# A nanobody against Tepidibacillus peroxiredoxin

The surface this nanobody covers on Tepidibacillus peroxiredoxin spans a turn at the end of a strand, a loop rich in glutamine and glycine, and a partly helical segment bearing two methionines. All structures and binding outcomes here come from computation, not experiment.

Target: MANQVMRSTVTLKDGLKVEAESRGFKVIVDEPQQMGGSNLGMTPVELLLSALGSCLTITITMFSKAFHIDIKDLKVDVEGDFDPMGAMGNDPNARSGFTEIRVNIHISSDAPESRIHRLIEMAEQKCPVSDTLRHGVGINAKFELNTEIVSA

Starting nanobody: QVQLVESGGGLVQTGDSLRLSCAASGRTDSIFIMGWFRQAPGKERELVAAITVKGGETYYADFAKGRFTISRDNAKNMLYLRMSSLKPEDTAVYYCAAFAMIPKGGRRRPELYWGQGTQVTVSS

Predicted structure:
Amino acid sequence: MANQVMRSTVTLKDGLKVEAESRGFKVIVDEPQQMGGSNLGMTPVELLLSALGSCLTITITMFSKAFHIDIKDLKVDVEGDFDPMGAMGNDPNARSGFTEIRVNIHISSDAPESRIHRLIEMAEQKCPVSDTLRHGVGINAKFELNTEIVSA
Amino acid sequence: QVQLVESGGGLVQTGDSLRLSCAASGRTDSIFIMGWFRQAPGKERELVAAITVKGGETYYADFAKGRFTISRDNAKNMLYLRMSSLKPEDTAVYYCAAFAMIPKGGRRRPELYWGQGTQVTVSS
């Protein structure tokens, strides 16, 4: 296959709460109350960090089996620098997203350290979420305006 | 549903200080962020400063940092902007703004409310 399309559909609910759905799986995403949300789920930027951490954790696990490395424990901590009020500024040169993302990988195994190091390096290269963030990607947006009022 | 009335504008000289006030009424318990915007002739309206209602976290545009202070009296539903070291380039109409979570079509939606503005003119 030359391409595979991954899809997510996000629907606005009450307030700022949204529901994201992929392949029948649903996640609630929201904002904290001081930002006008109901605090019912991770924020969008927390979900981004979680996607990175999840991708790295899964990729390390998959490659460990290929290298015959027994992982006893694996935890990935992800953090980033973000200004939650940045989108309200008028400076067109100011970035509203993360300026730095940091990853800390905590792994327990009896395998030699050099083999663990090679596993982690390969996993970082193969993790699609890490690759997308490191290189960036074009975002093309279209919109459709519907002005009809539909009675329920 | 939210009404905002600014006051405190006027004509001042370079280097002067001025305090703007904004009285909020109506559905004030629905407000989660308040702020000040300004619009000079021929320019787009731009954010000056904002404050969260819960927690009092503040944000300032770069031109306002160190010169302007936003504050809020929760009990009176009053928003303030203290402006010091005023410059001719601060000349603008200053608008109070409020973001409120309002029921609309059976759901709550964020709405943005504006005051009518108050003129600040800084002469050289």
């Amino acid at each position: 296959m030359a391409n595979q399309v991954m899809r997510s559909t996000v629907t606005l609910k009450d307030g700022l709460k949204v529901e994201a759905e992929s392949r029948g799986f649903k996640v609630i995403v929201d904002e904290p109350q001081q930002m006008g949300g109901s605090n019912l789920g991770m924020t969008p930027v927390e979900l981004l960090l979680s996607a990175l951490g999840s991708c790295l954790t899964i990729t390390i696990t998959m490659f460990s089996k290929a290298f015959h490395i027994d992982i006893k424990d694996l935890k990935v901590d992800v953090e980033g620098d973000f200004d939650p009020m940045g989108a309200m500024g008028n400076d067109p040169n100011a970035r509203s997203g993360f300026t730095e993302i940091r990853v800390n990988i905590h792994i327990s195994s009896d395998a030699p350290e050099s083999r663990i190091h090679r596993l982690i390096e390969m996993a970082e290269q193969k993790c699609p979420v890490s690759d997308t963030l490191r290189h960036g990607v074009g975002i093309n947006a279209k919109f459709e305006l519907n002005t009809e009022i539909v009675s329920a | 549903q939210v009404q905002l009335v600014e006051s405190g504008g006027g004509l001042v000289q370079t280097g002067d200080s001025l305090r703007l006030s904004c009285a909020a009424s109506g559905r004030t318990d629905s407000i989660f962020i308040m702020g000040w915007f300004r619009q000079a002739p021929g320019k787009e309206r731009e954010l000056v400063a904002a404050i969260t209602v819960k927690g009092g976290e503040t944000y300032y545009a770069d031109f306002a940092k160190g010169r302007f202070t936003i504050s809020r009296d929760n009990a009176k539903n009053m928003l303030y902007l203290r402006m010091s070291s005023l410059k001719p380039e601060d000349t603008a109409v200053y608008y109070c703004a409020a973001f409120a979570m309002i029921p609309k079509g059976g759901r709550r939606r964020p709405e943005l409310y504006w005051g009518q503005g108050t003129q600040v003119t800084v002469s050289s």

Numbering is sequential along each chain, with no antibody scheme. Each variant makes one substitution in the incumbent, the best design so far, which changes only when a variant beats it.

## 1. R108K

The binder's CDR3 Arg108 forms a salt bridge with target Asp14 and hydrogen-bonds to Asp14, Gly15 and Ser38. Does R108K bring stronger binding than the incumbent's?

Result: No, predicted binding weakens, and no reliable pose emerges. Lysine keeps the charge but probably cannot reproduce arginine's spread of hydrogen bonds.

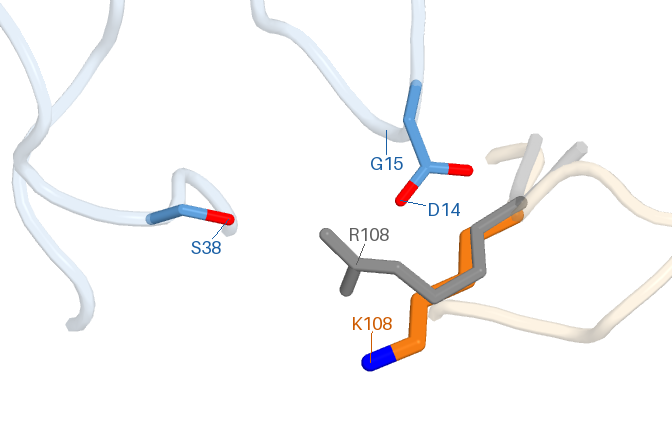
R108K beside target Asp14, Gly15 and Ser38, with the old side chain gray, the new one orange and target residues blue. Dashes in these pictures mark polar contacts in a single prediction; the description keeps to bonds found in a majority of the models.

## 2. F32V

CDR1 Phe32 rests on target Met35 and Gly36. In which direction does F32V shift affinity?

Result: Neither; predicted affinity is about unchanged. Valine keeps only Gly36, and binder Arg108 loses its salt bridge. New contacts elsewhere, including with target Met85 and Lys13, may compensate.

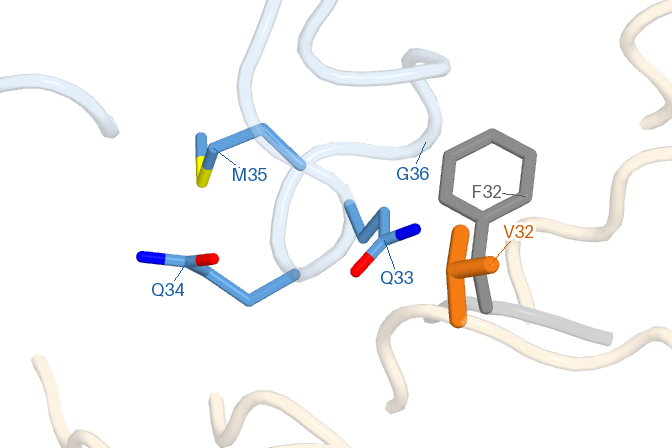
F32V beside target Met35 and Gly36.

## 3. R109G

CDR3 Arg109 hydrogen-bonds to the backbone of target Lys13. How does R109G change affinity?

Result: It probably lowers it, and the model cannot place the binder confidently. Glycine has no side chain for that bond and may also loosen the loop.

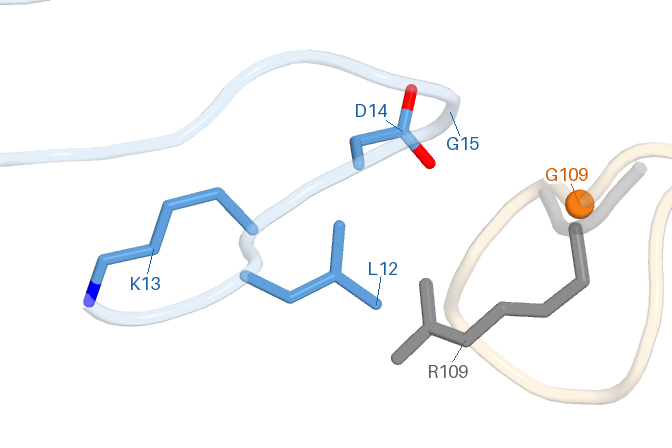
R109G near target Leu12, Lys13 and Asp14.

## 4. Y59F

CDR2 Tyr59 lies against target Met85. How does the Y59F variant bind compared with the incumbent?

Result: It is predicted to bind much as the incumbent does. The ring keeps Met85 and adds Pro84, suggesting that the hydroxyl contributes little.

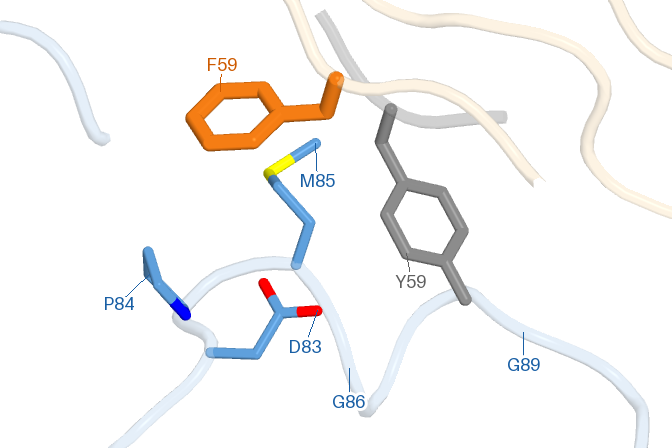
Y59F beside target Pro84 and Met85.

## 5. F32L

Suppose F32L replaces the binder's ring over target Met35 and Gly36. Would that be an upgrade?

Result: No, a predicted downgrade, with no dependable pose. Leucine's branched end may fit this spot poorly. Size alone is no explanation, since the smaller valine is tolerated.

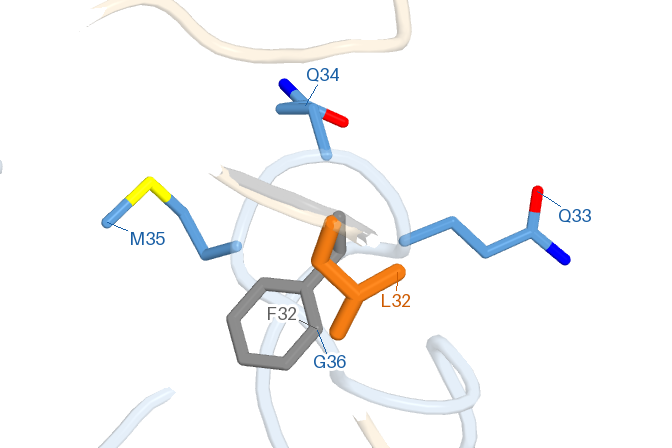
F32L laid onto the incumbent's pose, near target Met35 and Gly36.

## 6. R108F

R108F puts an aromatic ring where the binder's arginine meets target Asp14, Gly15 and Ser38. Does it strengthen binding?

Result: No, computed binding weakens and the pose is uncertain. Phenylalanine supplies bulk but neither charge nor side-chain hydrogen bonds, a likely mismatch for this polar patch.

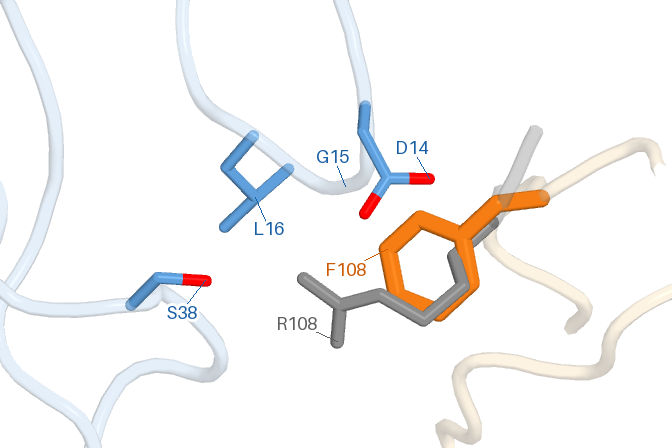
R108F laid onto the incumbent's pose, near target Asp14, Gly15 and Ser38.

## 7. Y59K

Y59K trades the CDR2 ring on target Met85 for a flexible, positive side chain. Which way does affinity move?

Result: Upward, by prediction, and this variant becomes the incumbent. Lys59 still touches Met85 and adds a salt bridge with target Asp83. That pairing, unavailable to tyrosine or phenylalanine, probably explains the gain, though binder Ile33, Ala50 and Thr52 also pick up methionine contacts.

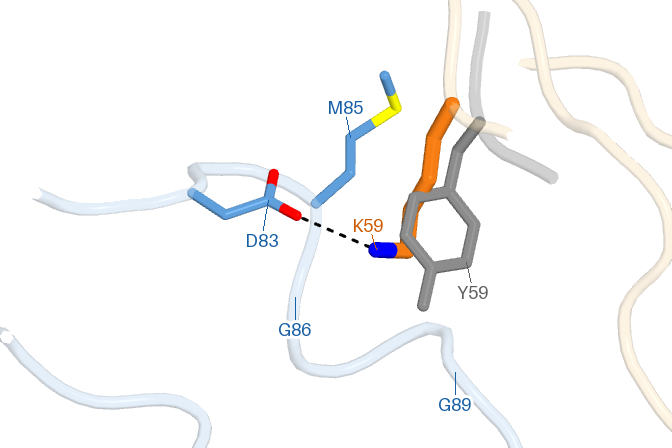
Y59K beside target Asp83 and Met85.

## 8. R108A

R108A cuts the CDR3 side chain facing target Asp14 and Ser38 down to a methyl group. What does it do to affinity?

Result: It lowers predicted affinity sharply, leaving no trustworthy pose. With lysine and phenylalanine also faring worse, the site seems to need arginine's combination of reach, charge and hydrogen-bond donors.

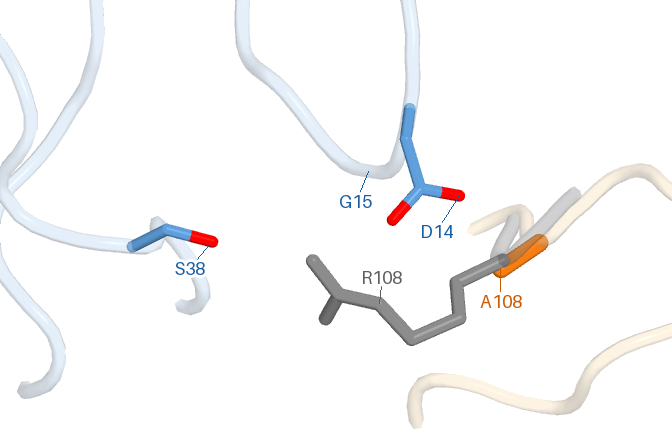
R108A laid onto the incumbent's pose, near target Asp14, Gly15 and Ser38.

## 9. I33V

CDR1 Ile33 touches target Met35 and Met88. How does the I33V variant's binding compare with the incumbent's?

Result: It is expected to bind more weakly. Valine reaches only Met88, while binder Thr52 and Phe99 lose their methionine contacts. The shorter side chain probably underfills this hydrophobic space.

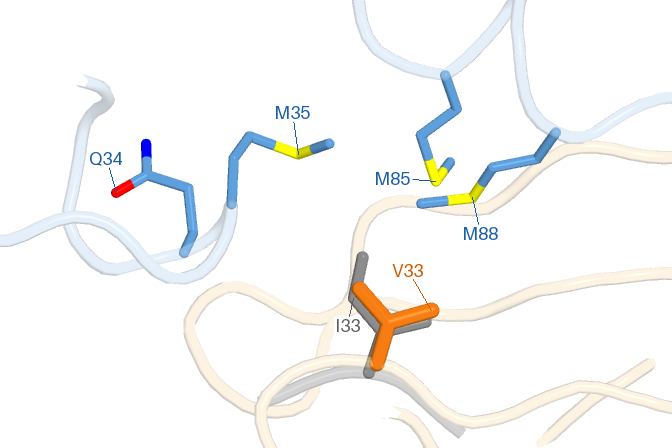
I33V among target Met35, Met85 and Met88.

## 10. F99W

CDR3 Phe99 sits against target Met88. Would swapping in F99W be an upgrade?

Result: No, more of a wash in predicted binding. Tryptophan only grazes Met88, so the larger ring apparently adds no useful packing.

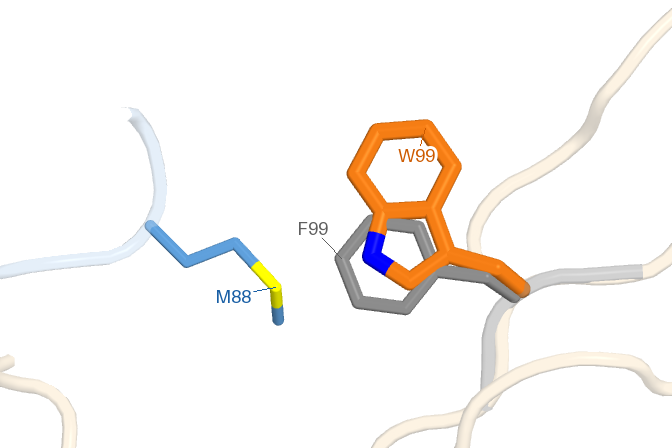
F99W near target Met88.

## 11. T52N

CDR2 Thr52 contacts target Met85. Does T52N produce stronger binding?

Result: No, predicted binding weakens greatly. Yet asparagine keeps Met85, touches target Gln34 and hydrogen-bonds to its backbone. These contacts do not explain the drop.

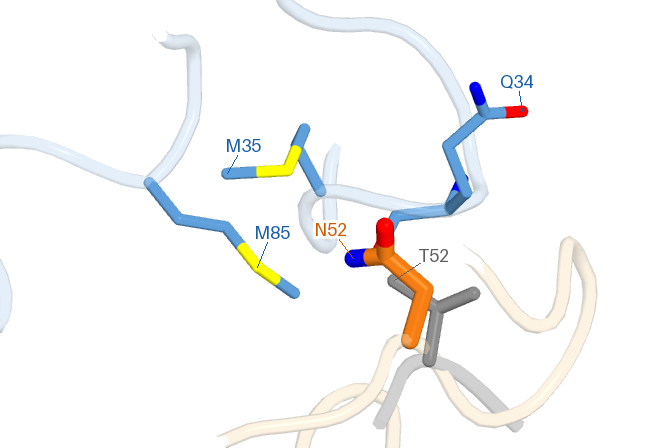
T52N beside target Gln34 and Met85.

## 12. F32Y

F32Y adds a hydroxyl to the CDR1 ring lying on target Met35 and Gly36. In which direction does affinity shift?

Result: Upward; affinity likely rises, and the new incumbent carries Tyr32 alongside Lys59. The ring touches the same residues, and binder Arg107 gains a hydrogen bond to the backbone of target Lys13. Valine at 32 gains that bond too without improving, so the cause remains unclear.

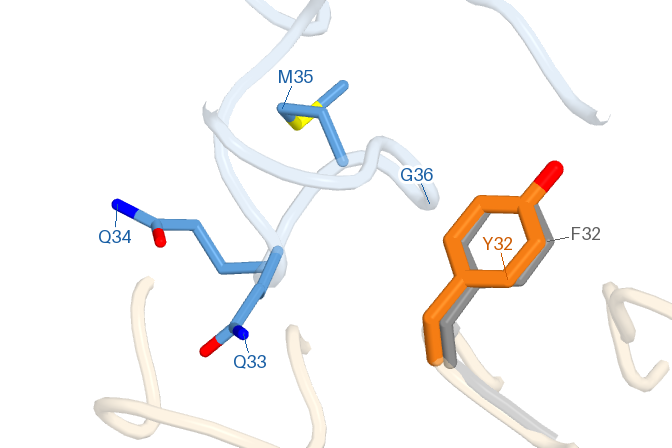
F32Y beside target Met35 and Gly36.

## 13. R107I

CDR3 Arg107 now hydrogen-bonds to the backbone of target Lys13. How does R107I change affinity?

Result: It probably leaves it unchanged. Isoleucine merely brushes Lys13 and Asp14, but binder Arg109 takes up a bond to the Lys13 backbone, which may cover the loss.

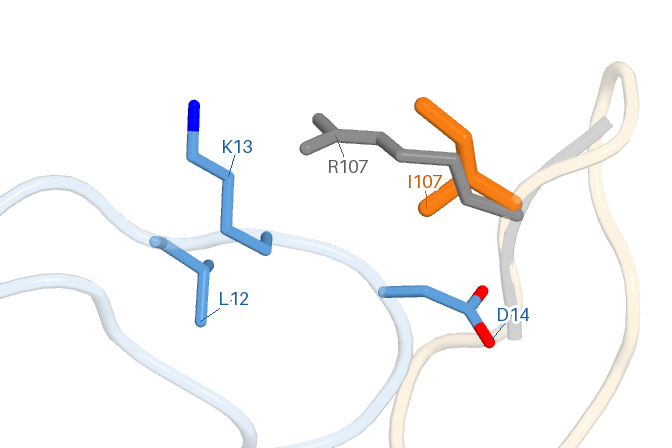
R107I near target Lys13 and Asp14.

## 14. I33L

In this incumbent, CDR1 Ile33 contacts target Met35 and Met85. How does the I33L variant bind by comparison?

Result: About equally well, in the model. Leucine keeps Met85 and exchanges Met35 for Met88. Together with valine's result, this suggests that sufficient hydrophobic bulk matters more than which methionine is touched.

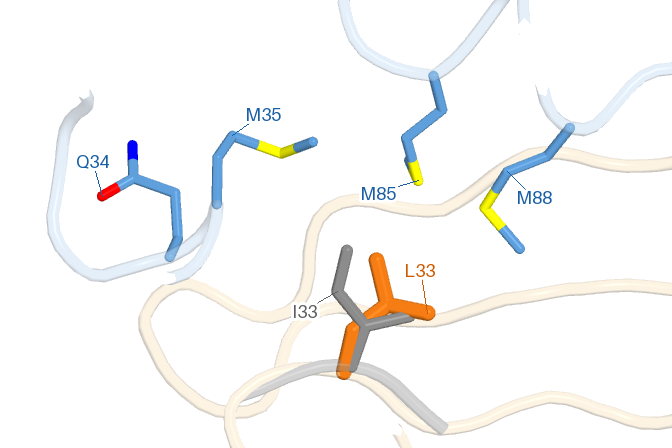
I33L among target Met35, Met85 and Met88.

## 15. K54L

CDR2 Lys54 hydrogen-bonds to target Gln33 and leans on Gln34. Would K54L be an upgrade?

Result: No, predicted binding stays roughly level. Leucine loses the hydrogen bond but lies against both glutamines, which may offset the loss in this incumbent.

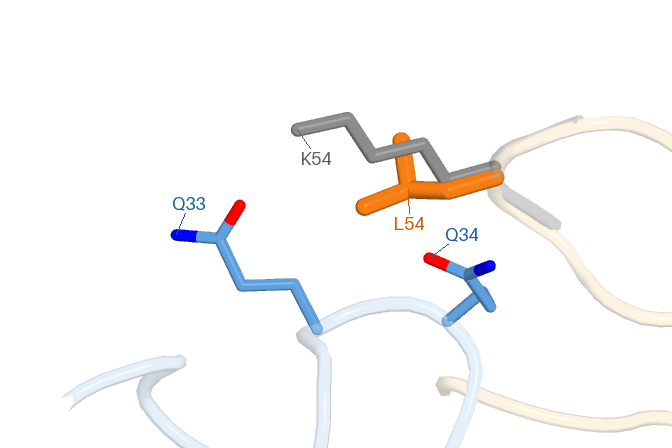
K54L beside target Gln33 and Gln34.

## 16. I33D

I33D places an acid where the binder's isoleucine meets target Met35 and Met85. Does it bring tighter binding?

Result: No, modelled binding is far weaker, and no convincing pose is found. Aspartate is short and charged, and burying it among methionines is probably costly.

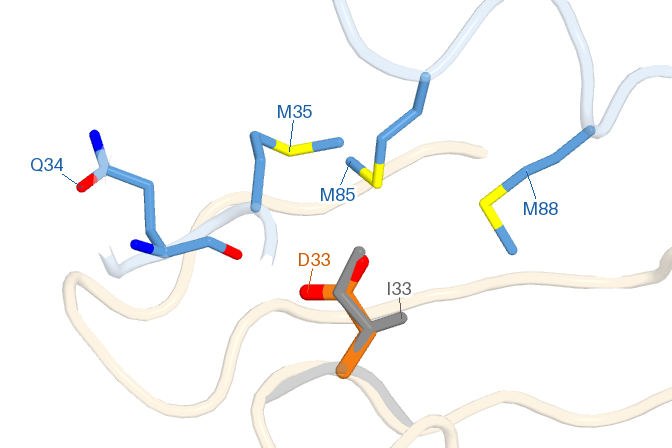
I33D laid onto the incumbent's pose, among target Met35, Met85 and Met88.

## 17. E57L

CDR2 Glu57 makes only glancing contact with target Gln34 and Met85. Which way does E57L move affinity?

Result: Upward; predicted affinity rises, and Leu57 joins the incumbent. Leucine settles against Met85, and binder Lys59 now also reaches Met88. A hydrophobic side chain plausibly suits this methionine surface better than a carboxylate does.

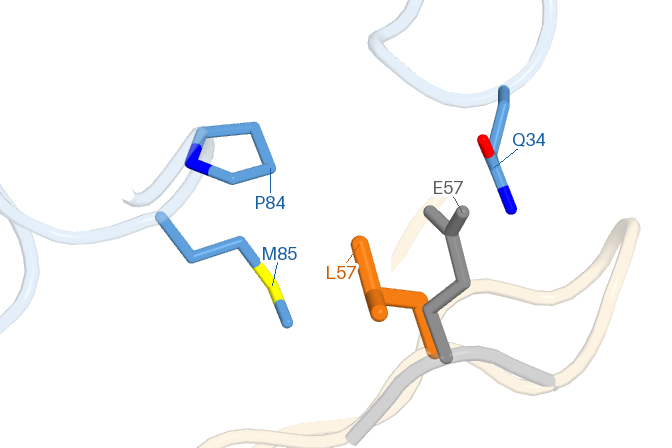
E57L near target Gln34, Pro84 and Met85.

## 18. K54L

With Leu57 in place, binder Lys54 hydrogen-bonds to target Gln33 and, through its backbone, to Gln34. How does K54L change affinity in this setting?

Result: It lowers predicted affinity steeply, and the binder has no secure pose. The same substitution is neutral alongside Glu57, so its effect appears to depend on context. The loop may now rely more on its polar anchor, though the contacts cannot confirm this.

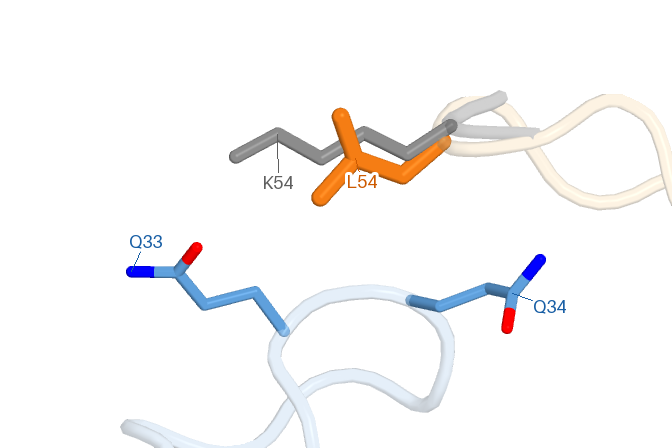
K54L laid onto the incumbent's pose, near target Gln33 and Gln34.

## What this target wants from a binder

The best design carries F32Y, E57L and Y59K. It is predicted to bind far better than the starting nanobody, with moderate confidence in the modelled interface.

Final nanobody: QVQLVESGGGLVQTGDSLRLSCAASGRTDSIYIMGWFRQAPGKERELVAAITVKGGLTKYADFAKGRFTISRDNAKNMLYLRMSSLKPEDTAVYYCAAFAMIPKGGRRRPELYWGQGTQVTVSS

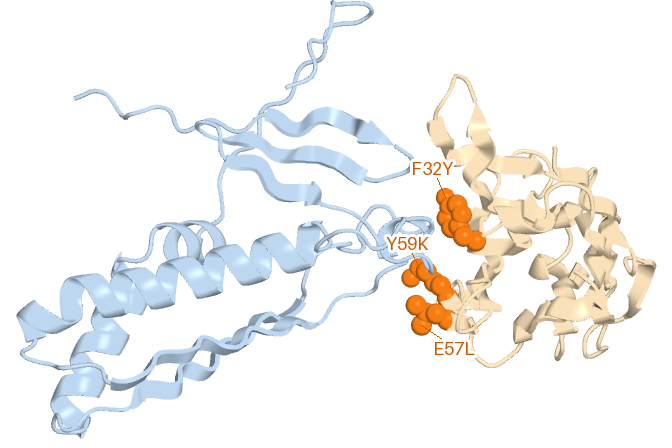
The final complex, with the target pale blue, the binder pale orange and the side chains changed by F32Y, E57L and Y59K as orange spheres.

At the target's Asp14, Gly15 and Ser38, the predictions favor arginine at binder position 108, with Arg109 retained beside it. Arg107 appears more replaceable.

Around the target's methionines, they favor hydrophobic cover: isoleucine or leucine at binder position 33, leucine at 57 on Met85, and Leu47, Ala50 and Phe99 against Met88. Lysine at 59 serves two roles, lying along the methionines while pairing with target Asp83.

Along the target loop from Gln33 to Gly36, they favor tyrosine at binder position 32, with Thr52 and Lys54 hydrogen-bonding to the glutamines.

They argue against replacing Arg108, glycine at 109, a shorter or acidic side chain at 33, leucine at 32, asparagine at 52, and leucine at 54 once Leu57 is present.